Client: My target is a restriction endonuclease from Erysipelotrichales, possibly just one domain of it: MNTTRNEFLRLDFIQALIKFSNGKISEKEANSIANRKLRLTDFSDGSPLAHKGPRWLAKHIVRTMTFE

My starting antibody Fv is: VH: QVQLQQSGPGLVKPSQTLSLTCGISGDSISNIAFDWNWLRQSPSRGLEWLGRTYLYDSWLNDYAVSMKSRITINPDTSRNQFSLQLNSVTPEDTAVYYCARDSPFPTVGSDYGMDVWGRGTLVTVSS VL: QSVLTQPPSASGTPGQRVTISCSGSSSNIGEGDVNWYQQVPGKPPKLLIYYDDGRASGVSDRFSGSKSGTSASLAISGLQSEDEADYYCEADDVSLYAFVFGGGTKLTVL

A model of the two together, with the target as the first chain:
């Protein structure tokens, strides 16, 4: 089990979502996005997250989001 | 308006491969906002998620652990569609198969969750 | 059978409030989010509630969701005849690496 790496990647992704959205994504909302997008993801070697990382993904997600 | 149009044969013999296609209109399969899913529903098993395909930097798949050995989901960007192949079918694979769009986060014209579904395709596995 | 447990049926009369439960575990509802779907016979599921308590676009405020511990609940107030349908809860499960569903609750409007 790769629990420590997964927890780091998840935290990094959540923090990046909040940062790139200038705080428009709440912590609760960022946790739900991370759950849906990442909780079923296998972070073993060869994972796309190992190449581009969670910050790249968060940045591109924020670019597509609609904020009220 | 986003719509999903399913196609494929409704009868498959045991041990053969079940193949279905889901066409997307009103949106692009390459939109990073969405994950493209296959599910099925039967009276004995209810609703089951089979897997998804999505664009990250490249095309990726997540498959239910129970399905990993038999399932393939492929995007076809030129036709704006994605397919399901399920190998070595048995009568227990008889179900209504659905494709669905999942949006983990809001974007123009979407909600969170599986917000757009195909009409469903009954696939019967029988001799 | 189903990973998430729902009562197989529920009923009410027009104007009443009905609740539908969904029981899971620490591997799904306990650490994750719950969505709810409505399915009218012969049609695909329709998203009602996302991420525990958010309403999907166009869904009446008569529908509400909640979560506590490893359980979730869908509430329908002001029950109407068109609410007669099957209702499913859904969550991600980290032990099965899958989105999992409840067995469904058939709601009858008397």
């Amino acid at each position: 089990m790769n629990t420590t790496r997964n927890e780091f990647l998840r935290l990094d992704f959540i923090q990046a979502l909040i940062k790139f959205s200038n705080g428009k994504i709440s912590e609760k909302e960022a946790n739900s996005i991370a759950n849906r997008k990442l909780r079923l993801t296998d972070f073993s070697d060869g994972s796309p997250l190992a190449h581009k990382g969670p910050r790249w993904l968060a940045k591109h997600i924020v670019r597509t989001m609609t904020f009220e | 308006q986003v719509q999903l149009q399913q196609s494929g044969p409704g009868l498959v013999k045991p041990s053969q491969t079940l193949s279905l296609t889901c066409g997307i209109s009103g949106d692009s399969i390459s939109n990073i906002a969405f994950d493209w899913n296959w599910l099925r529903q039967s009276p004995s098993r209810g609703l089951e998620w089979l897997g998804r395909t999505y664009l990250y930097d490249s095309w990726l798949n997540d498959y239910a652990v129970s399905m990993k050995s038999r399932i393939t989901i492929n995007p076809d960007t030129s036709r704006n569609q994605f397919s399901l192949q399920l190998n070595s079918v048995t009568p227990e694979d008889t179900a209504v198969y659905y494709c669905a769009r999942d949006s983990p986060f809001p974007t123009v014209g979407s909600d969170y969750g599986m917000d757009v579904w195909g009409r469903g395709t009954l696939v019967t596995v029988s001799s | 059978q189903s990973v998430l447990t729902q009562p197989p049926s529920a009923s009410g009369t027009p104007g009443q409030r009905v609740t539908i439960s969904c029981s899971g575990s620490s591997s799904n509802i306990g650490e994750g989010d719950v969505n709810w779907y409505q399915q009218v016979p012969g049609k695909p599921p329709k998203l009602l509630i996302y991420y525990d308590d958010g309403r999907a676009s166009g869904v009446s405020d008569r529908f509400s969701g909640s979560k506590s511990g490893t359980s979730a609940s869908l509430a329908i107030s002001g029950l109407q005849s068109e609410d007669e349908a099957d209702y499913y809860c859904e969550a991600d499960d980290v032990s099965l690496y899958a989105f999992v569903f409840g067995g469904g609750t058939k709601l009858t409007v008397l």

How does it sit?

Consultant: Every structure and outcome here is computed by structure prediction, with nothing measured in a lab. Numbering runs sequentially along each chain, not by an antibody scheme.

The Fv gathers around a basic stretch of the target. Heavy Asp102 and light Glu90 form salt bridges with target Arg36, heavy Asp35 with Lys37, and light Asp92 with Arg39. Heavy Phe105, in CDR-H3, rests on target Ile33, Ile61 and Met65, while CDR-H2 reaches the surface around Pro48 and Trp56.

Client: Should I expect heavy aspartate 57 to asparagine, with light phenylalanine 99 to threonine, to boost binding?

Consultant: No, expect a steep decline. In the baseline, the best design so far, heavy Asp57 lies against target Lys52, and light Phe99 against Arg36 and Leu40. The variant has no reliable pose. Losing a charge beside a lysine or a ring beside an arginine could each matter.

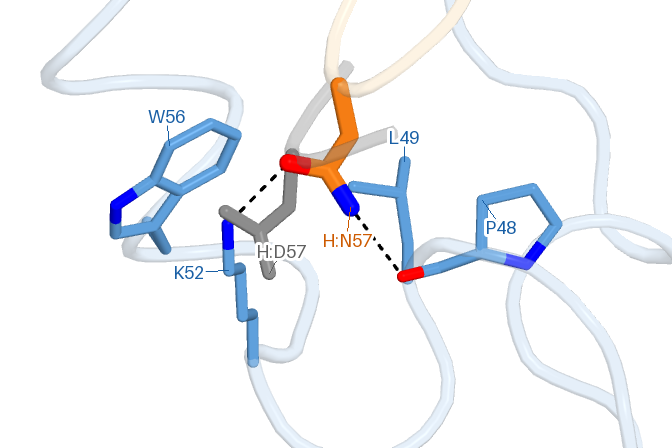
Heavy aspartate 57 to asparagine near target Lys52 and Trp56, with the old side chain gray, the new one orange and target residues blue. Throughout, dashed lines are the polar contacts of just the one model drawn; the text follows the consensus of the predictions, so the two can differ.

Client: Imagine four heavy substitutions: asparagine 31 to aspartate, tyrosine 54 to lysine, tyrosine 56 to phenylalanine and tryptophan 59 to phenylalanine. How would affinity compare?

Consultant: Predicted affinity is higher, and this becomes the baseline. Heavy Tyr54 only grazed the target, whereas Lys54 forms a salt bridge with target Asp42 and hydrogen-bonds to the Lys37 backbone. Heavy Phe56 lacks the tyrosine's bond to the target Gly53 backbone and shifts toward Lys37, Leu38 and Asp42, still touching Leu49 and Leu57. Heavy positions 31 and 59 make no lasting contact, and heavy Thr107 loses its bond to the target Thr64 backbone. The new charge pair is a plausible contributor, but no substitution is isolated.

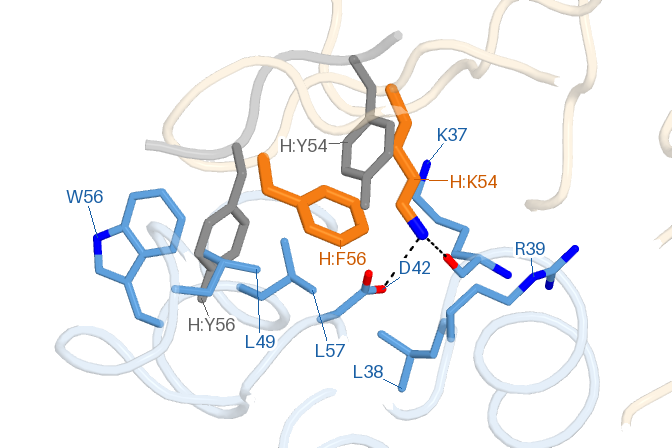
Heavy tyrosine 56 to phenylalanine and tyrosine 54 to lysine, with target Lys37, Asp42, Leu49 and Leu57.

Client: Would heavy aspartate 35 to serine help or hurt?

Consultant: It is predicted to hurt badly. Heavy Asp35 pairs with target Lys37, and with serine the model finds no convincing pose. A short, neutral side chain presumably leaves that lysine without its countercharge.

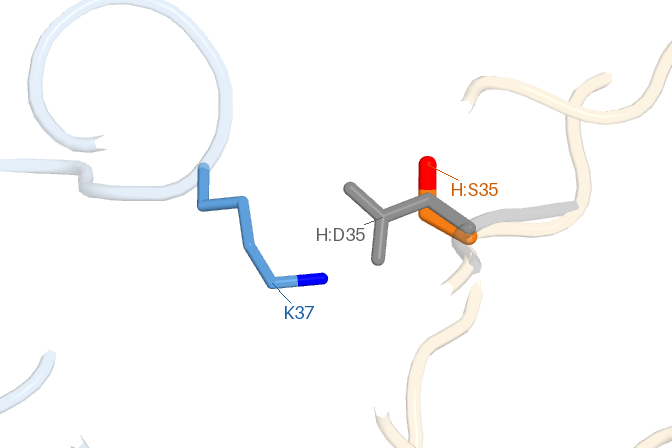
Heavy aspartate 35 to serine, laid onto the earlier pose beside target Lys37.

Client: Sort heavy proline 104 to serine plus phenylalanine 105 to aspartate: stronger binder, weaker binder or no change?

Consultant: A much weaker binder, by prediction, with no dependable pose. Heavy Pro104 sits against target Arg36 and Lys37, and Phe105 covers Ile33 and Met65. Serine may loosen the loop, and aspartate would put a charge on a greasy patch, though their effects can't be separated.

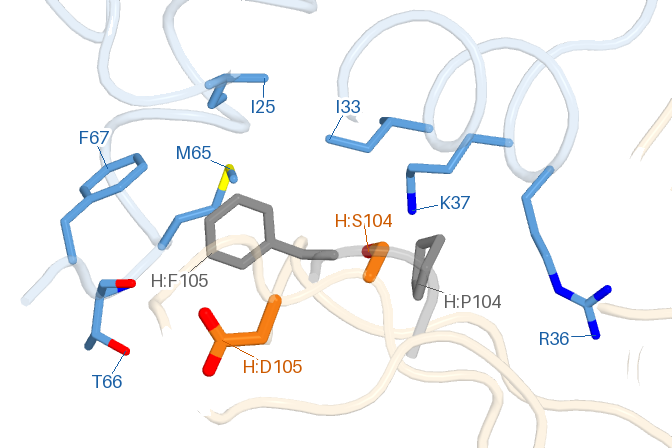
Heavy proline 104 to serine and phenylalanine 105 to aspartate, laid onto the earlier pose near target Ile33, Arg36, Lys37 and Met65.

Client: Would ordering heavy serine 58 to methionine give me a better binder?

Consultant: No, the prediction is an equivalent one, so the baseline stays. The serine skims target Pro48 and the methionine settles against it. That extra nonpolar contact apparently adds little.

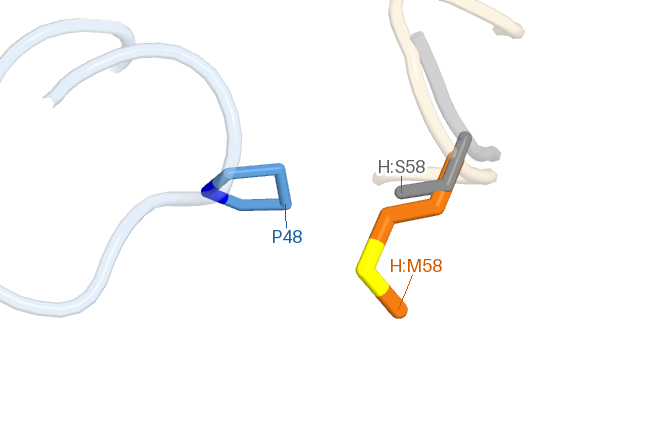
Heavy serine 58 to methionine beside target Pro48.

Client: Is binding worse or better with heavy aspartate 31 to arginine, arginine 52 to serine and phenylalanine 105 to leucine, plus light aspartate 92 to glutamate?

Consultant: Far worse in the model, which can't place the variant with confidence. Heavy Asp31 has no steady partner, but heavy Arg52 hydrogen-bonds to the backbone of target Arg36 and Lys37, which serine is probably too short to reach. Leucine offers less surface to target Ile33 and Met65, and glutamate lengthens the light-chain partner of Arg39. Any of these could contribute.

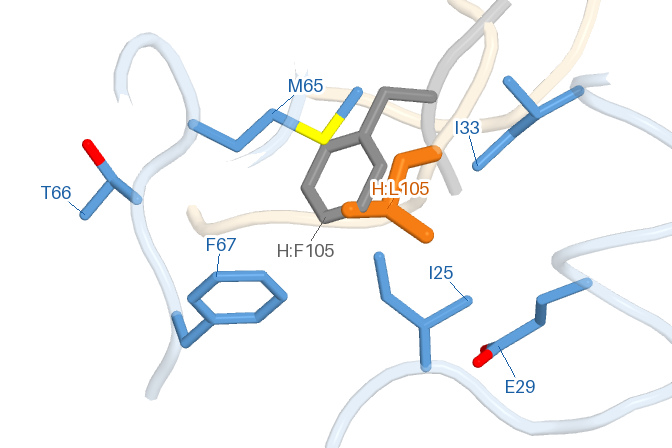
Heavy phenylalanine 105 to leucine near target Ile33 and Met65.

Client: Should I expect heavy aspartate 102 to glycine to boost binding?

Consultant: No, expect a large drop. Heavy Asp102 lies along target Arg36 and forms a salt bridge with it. Glycine removes the side chain, may make CDR-H3 floppier, and leaves no trustworthy pose. Light Glu90, the arginine's other acidic partner, seemingly can't compensate.

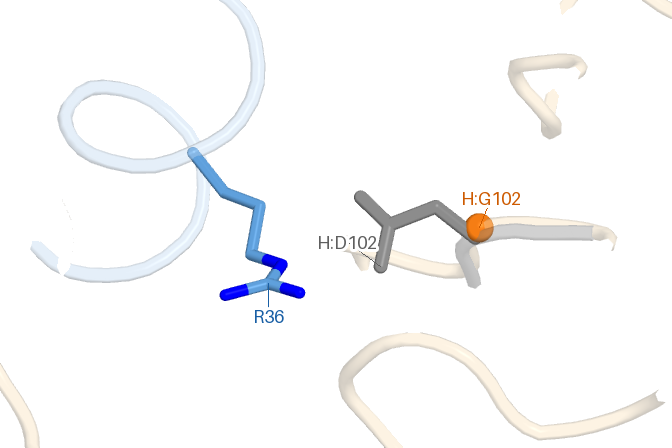
Heavy aspartate 102 to glycine, laid onto the earlier pose beside target Arg36.

Client: Imagine the baseline with only heavy aspartate 35 to methionine. How would affinity compare?

Consultant: Computed affinity is far lower, and the pose is uncertain. Methionine has more reach than serine but likewise can't form a salt bridge with target Lys37. Nonpolar bulk appears to be no replacement for the aspartate.

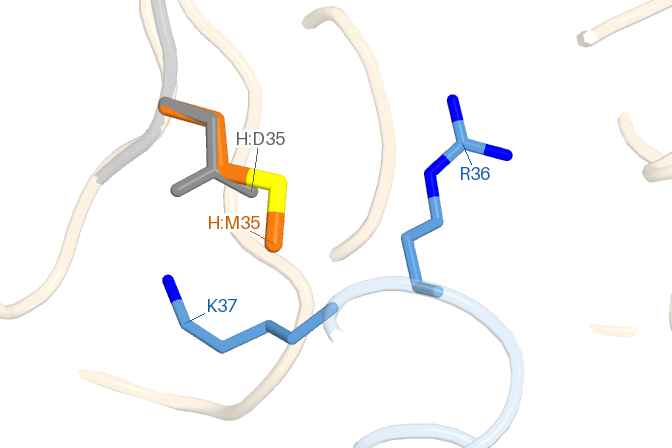
Heavy aspartate 35 to methionine, laid onto the earlier pose near target Arg36 and Lys37.

Client: Would heavy aspartate 35 to glutamate, with light phenylalanine 99 to methionine, help or hurt?

Consultant: The model says it hurts severely, and offers no firm pose. Glutamate keeps the charge facing target Lys37 but adds a carbon, so length may matter too. However, the light-chain ring against target Arg36 disappears at the same time, so I can't blame glutamate alone.

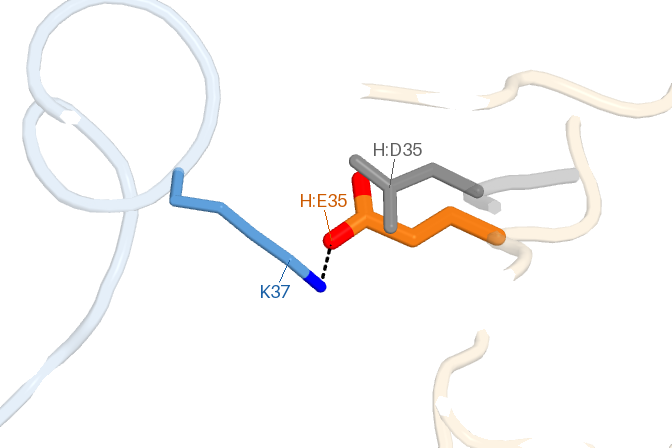
Heavy aspartate 35 to glutamate beside target Lys37.

Client: Which bin takes light glutamate 90 to aspartate plus aspartate 92 to phenylalanine: stronger, weaker or no change?

Consultant: Weaker, by a wide predicted margin. The shorter light Asp90 hardly reaches target Arg36, losing that salt bridge. Light Phe92 gives up the bridge to Arg39 and leans on Asn35 instead. Heavy Asp62 picks up target Arg39, but heavy Arg52 loses its bond to the Lys37 backbone. The new pairing apparently can't make up for those losses.

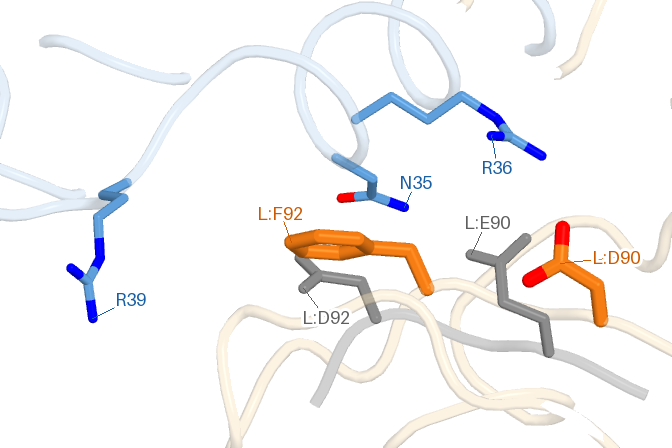
Light glutamate 90 to aspartate and aspartate 92 to phenylalanine, with target Asn35, Arg36 and Arg39.

Client: Would ordering light tyrosine 97 to glutamate get me a better binder?

Consultant: Yes, a better one is predicted, and it becomes the baseline. Both side chains only brush target Arg39, so the direct contacts don't explain it. An acid near that arginine may help at a distance. Elsewhere, heavy Thr107 regains its bond to the target Thr64 backbone.

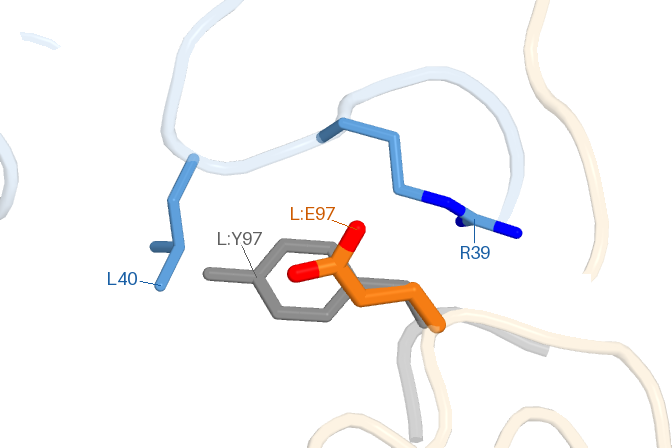
Light tyrosine 97 to glutamate near target Arg39 and Leu40.

Client: Is binding worse or better with heavy aspartate 57 to asparagine and threonine 107 to isoleucine?

Consultant: Predicted binding is worse. Heavy Asn57 keeps contact with target Trp56 but loses Lys52. Heavy Ile107 has no hydroxyl for the Thr64 backbone and lies on Met65 instead, while neighbouring heavy Pro106 loses its backbone bond to target Thr66. Either substitution could be responsible. Asn57 allows a pose here, hinting that light Thr99 contributed to the first round's collapse, though the baseline differs.

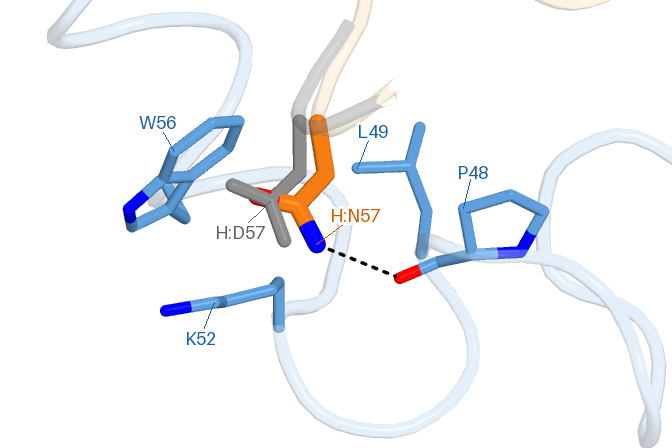
Heavy aspartate 57 to asparagine near target Lys52 and Trp56.

Client: Should I expect a boost from heavy aspartate 57 to glutamate?

Consultant: No, expect about the same binding, so we keep aspartate. Both acids lie against target Lys52 and Trp56. This site seems to accept either length with the charge preserved.

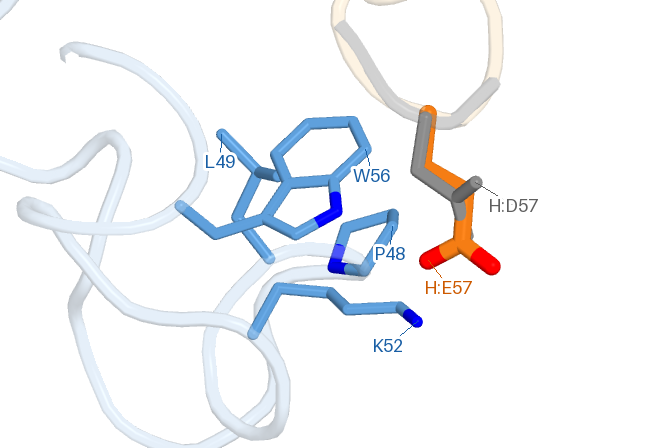
Heavy aspartate 57 to glutamate near target Lys52 and Trp56.

Client: Imagine heavy proline 104 to tyrosine and tyrosine 112 to phenylalanine, with light asparagine 35 to aspartate and aspartate 53 to tyrosine. How would affinity compare?

Consultant: Modelled affinity is lower. Heavy Tyr104 still touches target Arg36 and Lys37, but heavy Phe112 can only rest against Glu29, where the tyrosine made a hydrogen bond. Light Asp35 gains a salt bridge with target Arg36, and light Tyr53 makes fuller contact with Lys28. Meanwhile, heavy Pro106 and Thr107 lose their bonds to the target backbone at Thr66 and Thr64. A disturbed CDR-H3 may outweigh the added contacts.

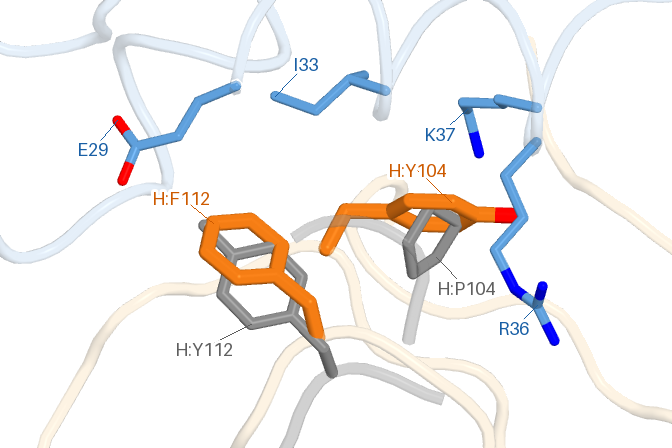
Heavy proline 104 to tyrosine and tyrosine 112 to phenylalanine, with target Glu29, Arg36 and Lys37.

Client: Would light aspartate 33 to glutamate, with phenylalanine 99 to histidine, help or hurt?

Consultant: It should hurt, according to the prediction. Light Glu33 keeps the hydrogen bond to target Ser32, and light His99 still lies on Arg36, so these contacts leave the decline unexplained. Heavy Asp35 does fit less snugly against target Lys37, perhaps reflecting a small shift.

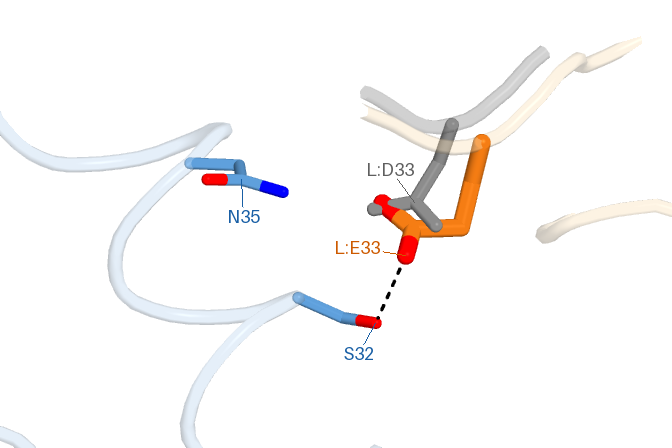
Light aspartate 33 to glutamate near target Ser32 and Asn35.

Client: Sort this heavy set as stronger, weaker or unchanged: phenylalanine 34 to tryptophan, lysine 54 to leucine, leucine 60 to tryptophan and aspartate 102 to glutamate.

Consultant: Far weaker in the computation, with no settled pose. Leucine can't reproduce heavy Lys54's bonds to target Asp42 and the Lys37 backbone, and glutamate lengthens a partner of Arg36. The tryptophans add bulk where heavy Phe34 grazes target Lys37 and heavy Leu60 meets Pro48. The cause can't be narrowed to one.

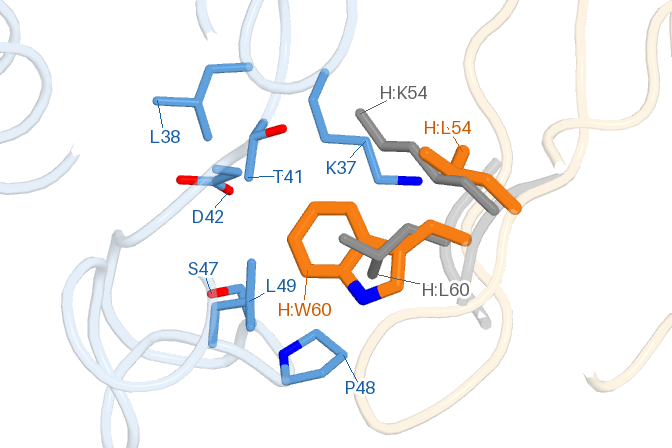
Heavy leucine 60 to tryptophan and lysine 54 to leucine, with target Lys37, Asp42 and Pro48.

Client: Would ordering heavy leucine 55 to phenylalanine plus phenylalanine 56 to tyrosine give me a better binder?

Consultant: Yes, the model expects better binding, and both carry forward. Heavy Leu55 just touched target Lys37, while Phe55 has no consistent contact. Heavy Tyr56 keeps the ring against target Leu49 and Leu57 and adds hydrogen bonds to Asp42 and the Lys37 backbone, different partners from its starting Gly53. Heavy Asp57 also gains a salt bridge with target Lys52. The hydroxyl is a likely contributor, though Phe55 could help indirectly.

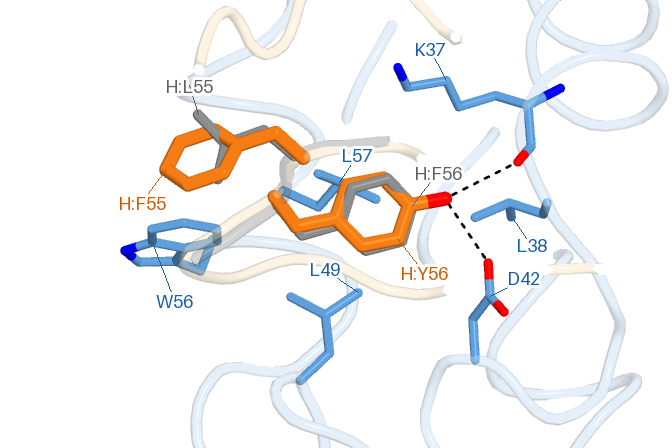
Heavy phenylalanine 56 to tyrosine and leucine 55 to phenylalanine, with target Lys37, Asp42, Leu49 and Leu57.

Client: Which design is best overall?

Consultant: That one, predicted to bind far better than the start, with a confident interface. It carries heavy Asp31, Lys54, Phe55 and Phe59 and light Glu97, with heavy Tyr56 restored.

Its sequence is: VH: QVQLQQSGPGLVKPSQTLSLTCGISGDSISDIAFDWNWLRQSPSRGLEWLGRTKFYDSFLNDYAVSMKSRITINPDTSRNQFSLQLNSVTPEDTAVYYCARDSPFPTVGSDYGMDVWGRGTLVTVSS VL: QSVLTQPPSASGTPGQRVTISCSGSSSNIGEGDVNWYQQVPGKPPKLLIYYDDGRASGVSDRFSGSKSGTSASLAISGLQSEDEADYYCEADDVSLEAFVFGGGTKLTVL

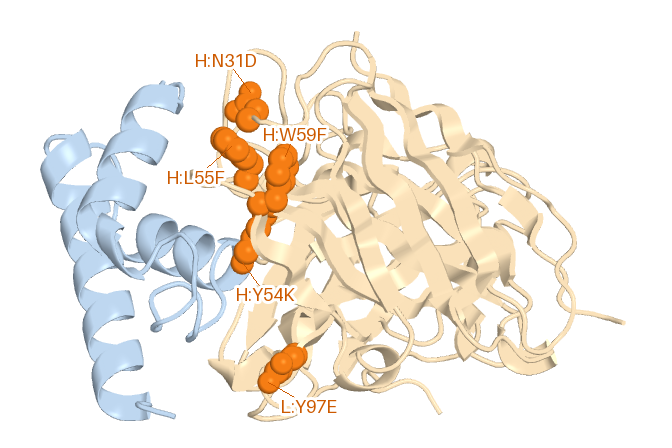
The final complex, with the target pale blue, the binder pale orange and side chains differing from the start as orange spheres.

Client: What does this target want from a binder?

Consultant: The predictions favor acids facing its basic stretch: heavy Asp35 for Lys37, heavy Asp102 and light Glu90 for Arg36, and light Asp92 for Arg39, with light Glu97 nearby. Single substitutions make the case clearest for heavy Asp35 and Asp102.

Around that core, mostly on evidence from combined substitutions, they favor heavy Lys54 and Tyr56 bonding to target Asp42, heavy Arg52 bonding to the target backbone, and either acid at heavy 57 beside Lys52. Rings suit heavy 105, over target Ile33 and Met65, and light 99, against Arg36. CDR-H3 does best keeping Pro104, Thr107 and Tyr112.

They argue against neutralizing the core acids, and every variant that changed those acids' length also fared badly. Extra contact alone, as at heavy 58, brings no predicted gain.